# Binding a Strand Edge and a Charged Helix on Adenine Phosphoribosyltransferase

How do you hold on to a surface where oily side chains sit among charges of both signs? This site on our target, adenine phosphoribosyltransferase, offers an exposed strand edge beside a helical face studded with acids and bases. A binder must displace water from both and compensate the polar groups it buries.

The target sequence is: MIFDEFSIKTLIRPVPDFPRPGVIFRDITPLFQSPKALRMVADSFIQRYVEADFTHIGALDARGFLVGSILAYELNKPLVLFRKQGKLPADVLSQAYCTEYGEAHLEIHADSLCEGDSVLLFDDLIATGGTLLAAAQLVRRMRASIHEAAAIIDLPELGGSQKLQDIGIPTFTLTAFELSDR

Our starting minibinder, 72 residues long, is: MEDFNNMTLEELVEFAKKRAKETKAPRFTIEVDEKDGKPAKFLNVEIKRDPKTGKVTVRIWLRVLGRPLVRV

All structures and outcomes here come from computation, and none has been measured in the laboratory. Each variant mutates the running best binder, which at first is the starting design.

## The helical face and the strand edge

We begin with R63->Q and L69->Y. On the binder's third strand, R63 forms salt bridges with target D43 and E74, while loop residue L69 rests against target D43, I46 and Q47. The pair yields a binder predicted to grip the target far less firmly than the running best. No reliable pose emerges; lost charge pairing and added bulk are both suspects.

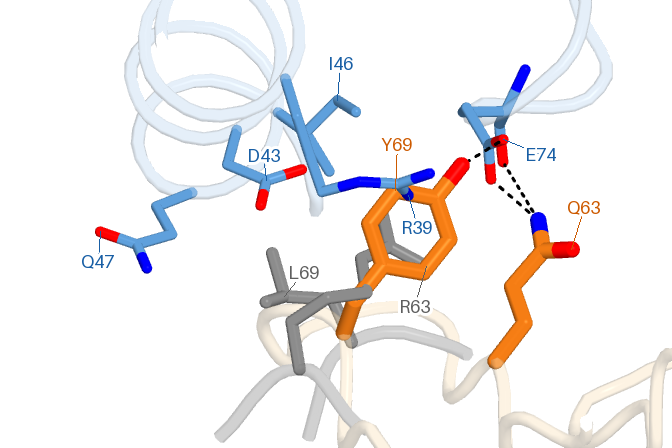
R63->Q and L69->Y near target D43, I46, Q47 and E74, with old side chains gray, new ones orange and target residues blue. Only one of the repeated predictions is pictured each time, with dashes for its possible hydrogen bonds; the text goes by what most predictions agree on, which may be fewer bonds.

Now take R19->I and T29->L. The binder's helical R19 touches target I2, and its first-strand T29 pairs backbones with target F3 and contacts target M40. Assuming the binder acquires both, the complex is expected to be less stable. Its placement is too uncertain for contacts to explain why.

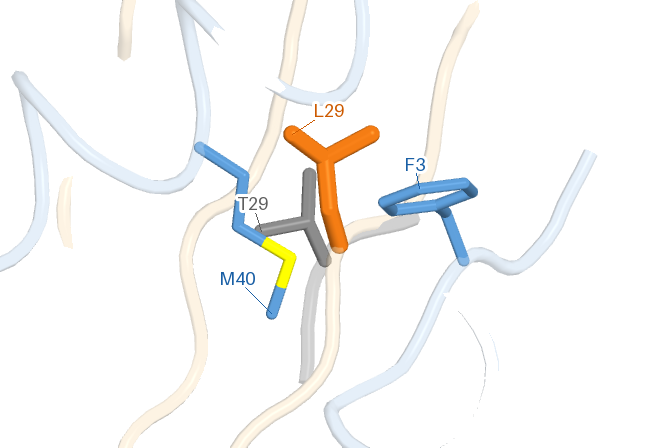
T29->L beside target F3 and M40.

Consider A25->L and R27->W. Loop residue A25 grazes target D4, while first-strand R27 lies against target L174 and hydrogen-bonds to its backbone. The result is predicted to be a tighter binder than the running best. L25 now covers target D4, E5 and F6. W27 retains the hydrogen bond and spreads across target F3, D4, E5, I8 and L174. The extra buried surface probably helps, and we carry both forward.

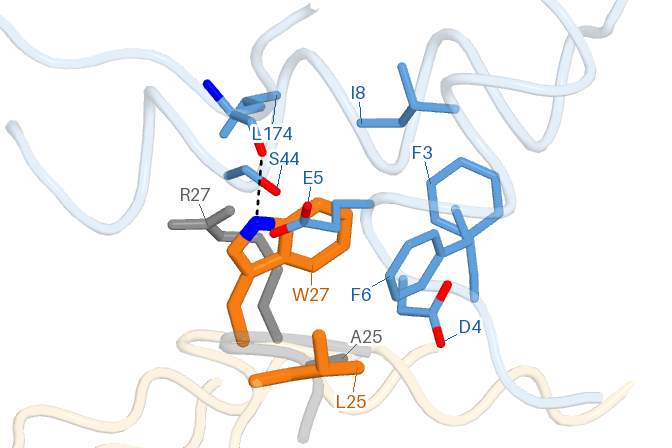
A25->L and R27->W among target F3, D4, E5, F6, I8 and L174.

Next come N5->G and R63->V. Loop residue N5 has no lasting target partner, whereas R63 bridges target D43 and E74, close to the like charge of target R39. In this model, the pair appears to leave the binder much worse at binding. There is no trustworthy pose, but losing the salt bridges is a plausible cause.

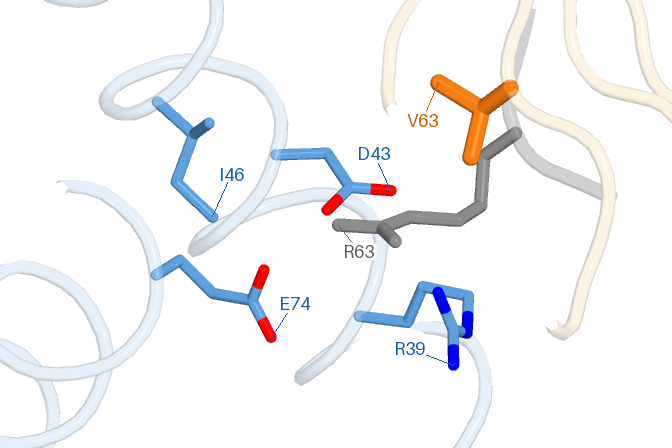
R63->V near target R39, D43 and E74.

What about L69->F and R71->Y? In this binder loop, L69 contacts target I46 and Q47, and R71 just brushes target E51. Predicted binding afterwards is far weaker. The aromatic rings may fit poorly, though without a settled pose that remains a guess.

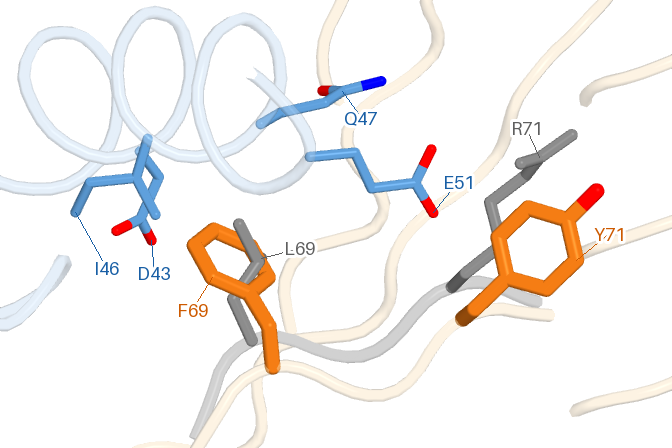
L69->F and R71->Y beside target I46, Q47 and E51.

On the first strand we try W27->L and E31->Q. W27 spans the patch around target I8 and L174; E31 pairs backbones with target M1 and forms a salt bridge with target K36. These mutations yield a binder with a far less firm computed grip. The new contacts are unresolved, but leucine presumably cannot cover what tryptophan does, and glutamine may contribute too.

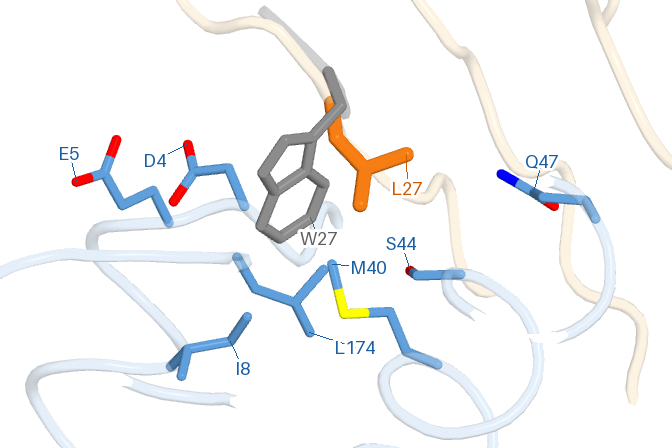
W27->L among target D4, E5, I8 and L174.

The pair F15->Y and R63->K alters a helix residue touching target I2 and the arginine bridging target D43 and E74. With both in place, the modelled complex is less stable. Y15 has no steady hold on the target, and K63 leans on target R39 with neither bridge. Positive charge alone may not replace arginine's reach and forked tip.

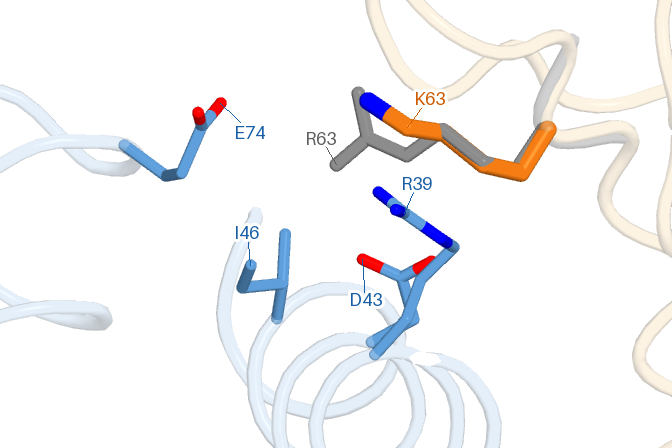
R63->K near target R39, D43 and E74.

In the binder's loops, we turn to F4->H and L69->V. F4 lies against target M1 and I2, and L69 against target I46 and Q47. This variant is predicted to be a looser binder than the running best. H4 keeps only target I2, and V69 scarcely reaches target I46, suggesting a loss of hydrophobic packing.

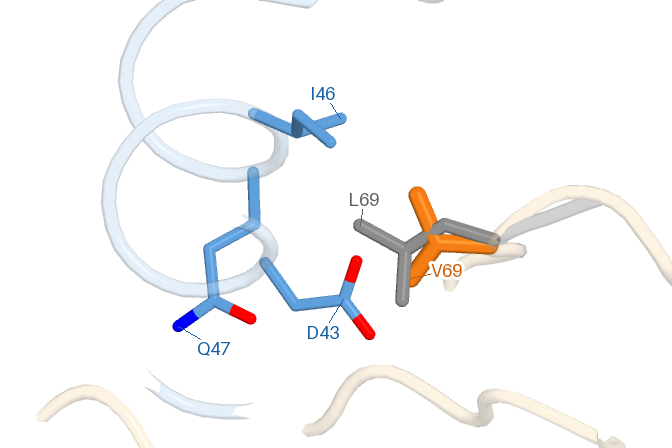
L69->V beside target D43, I46 and Q47.

## Around the target's arginines

Now consider E46->R and L65->E. Second-strand E46 skims target Q47 and R48, and loop residue L65 rests on target R39. In this model, the pair appears to leave the binder better at binding. E65 forms a salt bridge with target R39, while R46 lies along target R48 despite their like charges. The new bridge may outweigh that repulsion, though we cannot separate the two mutations. Both stay.

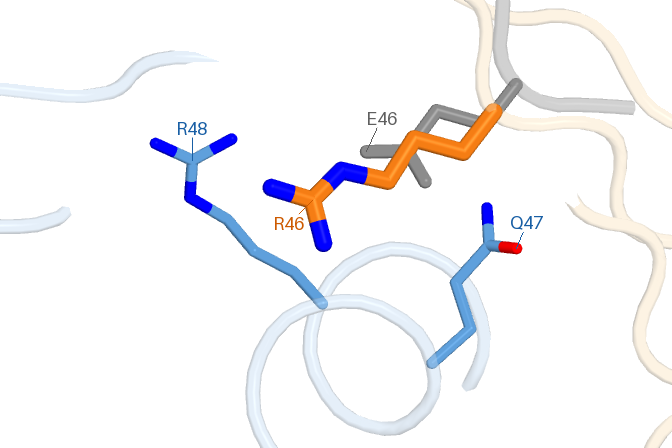
E46->R beside target Q47 and R48.

F42->Y and W61->F exchange aromatic rings. Second-strand F42 contacts target R39 and M40; third-strand W61 contacts target Q47, V50 and E51. Computed binding after the exchange is stronger. Both rings keep their partners, but the binder's R46 now hydrogen-bonds to the side chain and backbone of target Q47 and eases away from the charge of target R48. The benefit may therefore be indirect. We keep both.

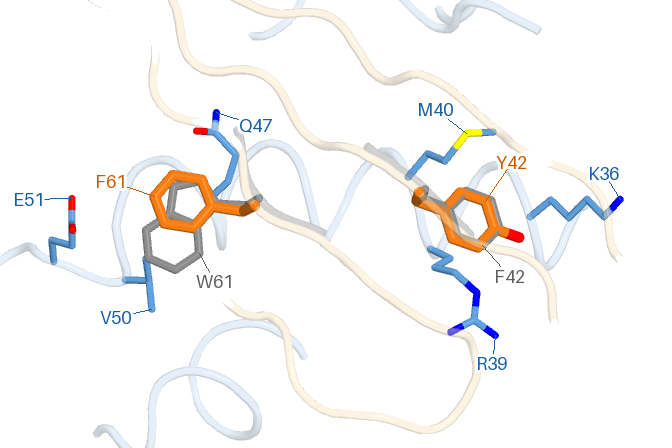
F42->Y and W61->F with target R39, M40, Q47, V50 and E51.

Next are F4->Q, at the contact with target M1 and I2, and R63->E, at the bridges to target D43 and E74. They yield a binder expected to grip far less firmly than the running best. No dependable pose results, but an acid facing two target acids would likely be repelled.

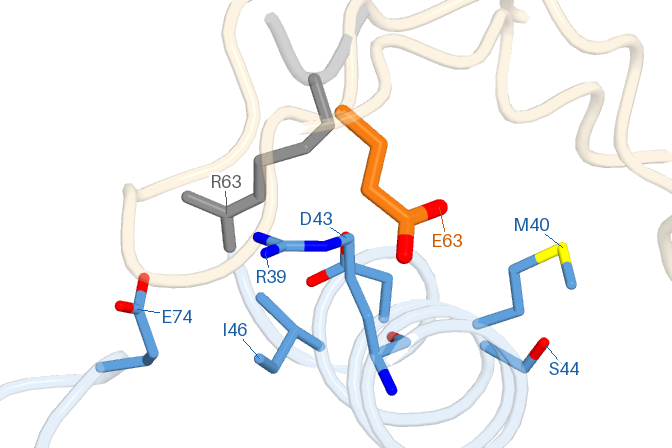
R63->E, laid onto the earlier design's pose, near target R39, D43 and E74.

Take F28->P and R46->F. First-strand F28 touches target I2, while R46 hydrogen-bonds to target Q47 and pairs with target E51. Assuming the binder acquires both, the complex is predicted to be much less stable. The geometry is uncertain, but proline may distort the strand, and a phenyl ring cannot supply arginine's polar bonds.

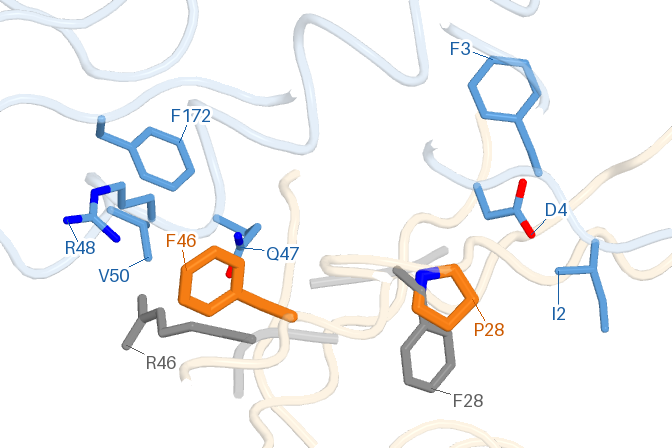
F28->P and R46->F with target I2, F3, Q47 and R48.

On the second strand we evaluate Y42->R and R46->L. Y42 sits against target R39 and M40, and R46 engages target Q47, R48 and E51. The result is modelled as a far looser binder. R42 gains a bridge to target D43 but sits close to the positive target R39, and L46 merely touches target Q47. Repulsion and lost polar bonds probably outweigh the gain.

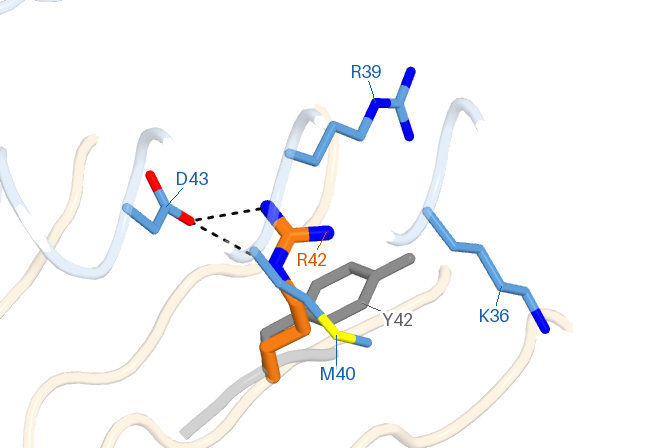
Y42->R among target K36, R39, M40 and D43.

## The paired strand and the flanking loops

E31->V comes alone. E31 pairs backbones with target M1, touches target M40 and forms a salt bridge with target K36. In this model, the mutation appears to leave the binder better at binding. V31 keeps the backbone bond and packing with target M1 but gives up the bridge. No added contact explains the gain; perhaps valine's preference for strands steadies the pairing. V31 joins the running best.

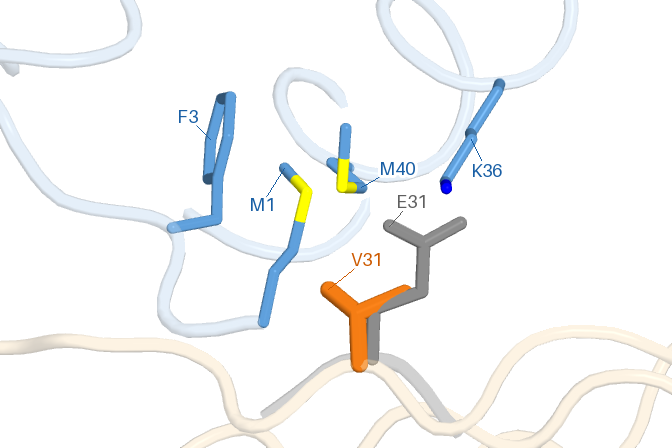
E31->V near target M1, F3, K36 and M40.

Now try W27->H and N44->H. By this point W27 touches target F3, D4, E5, I8, S44, F172 and L174, and second-strand N44 touches target Q47. Predicted binding afterwards is much weaker. H44 adds a hydrogen bond to target D43, but H27 retains only target F172 and L174. The smaller ring probably sacrifices too much packing.

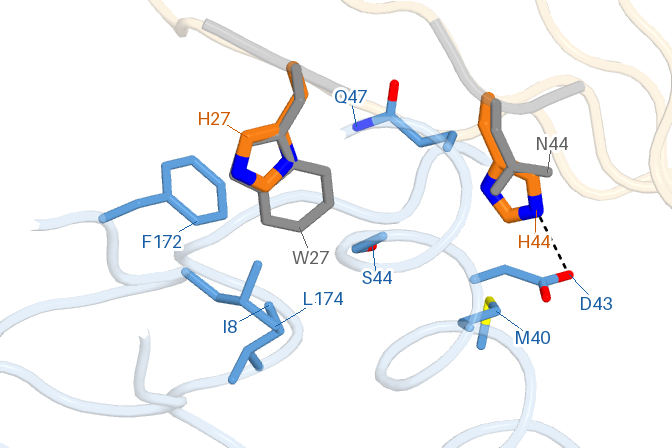
W27->H and N44->H with target I8, D43, Q47, F172 and L174.

D33->L and R71->I replace loop residues that form salt bridges with target K36 and E51, respectively. They yield a binder predicted to grip far less firmly than the running best. L33 rests on target K36, and I71 hardly reaches target E51. The binder's E34 takes over the bridge to target K36, apparently without making up for the losses.

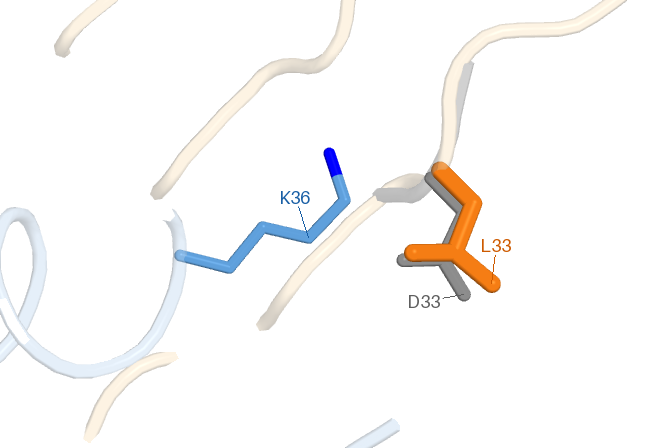
D33->L beside target K36.

## The whole interface

The best design overall carries A25->L, R27->W, E31->V, F42->Y, E46->R, W61->F and L65->E, and is predicted to bind far better than the start.

Its sequence is: MEDFNNMTLEELVEFAKKRAKETKLPWFTIVVDEKDGKPAKYLNVRIKRDPKTGKVTVRIFLRVEGRPLVRV

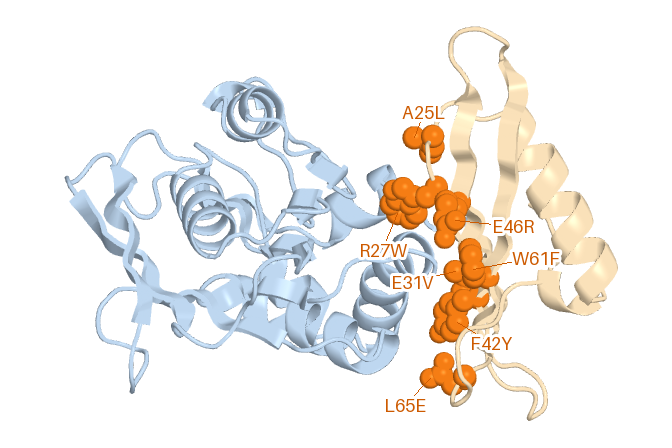
The final complex, with the target pale blue, the binder pale orange and side chains that differ from the start as orange spheres.

So what does this target want? Since most mutations come in pairs, single positions deserve some caution. At the strand edge, the predictions favor backbone pairing from binder T29 and V31 to target F3 and M1, with valine preferred over glutamate at 31. Around that pairing they favor generous hydrophobic side chains: binder F4, L25 and the broad ring of W27.

On the helical face, they favor matched charges: binder R63 against target D43 and E74, E65 against target R39, D33 against target K36, and R46 and R71 against target E51. Between these, the binder's Y42, F61 and L69 supply fitted packing.

The predictions disfavor variants that shrink binder position 27, replace arginine at 63 even with lysine, resize L69, put proline in the paired strand, add a positive charge at 42, or trade the charges at 33, 46 and 71 for oily side chains.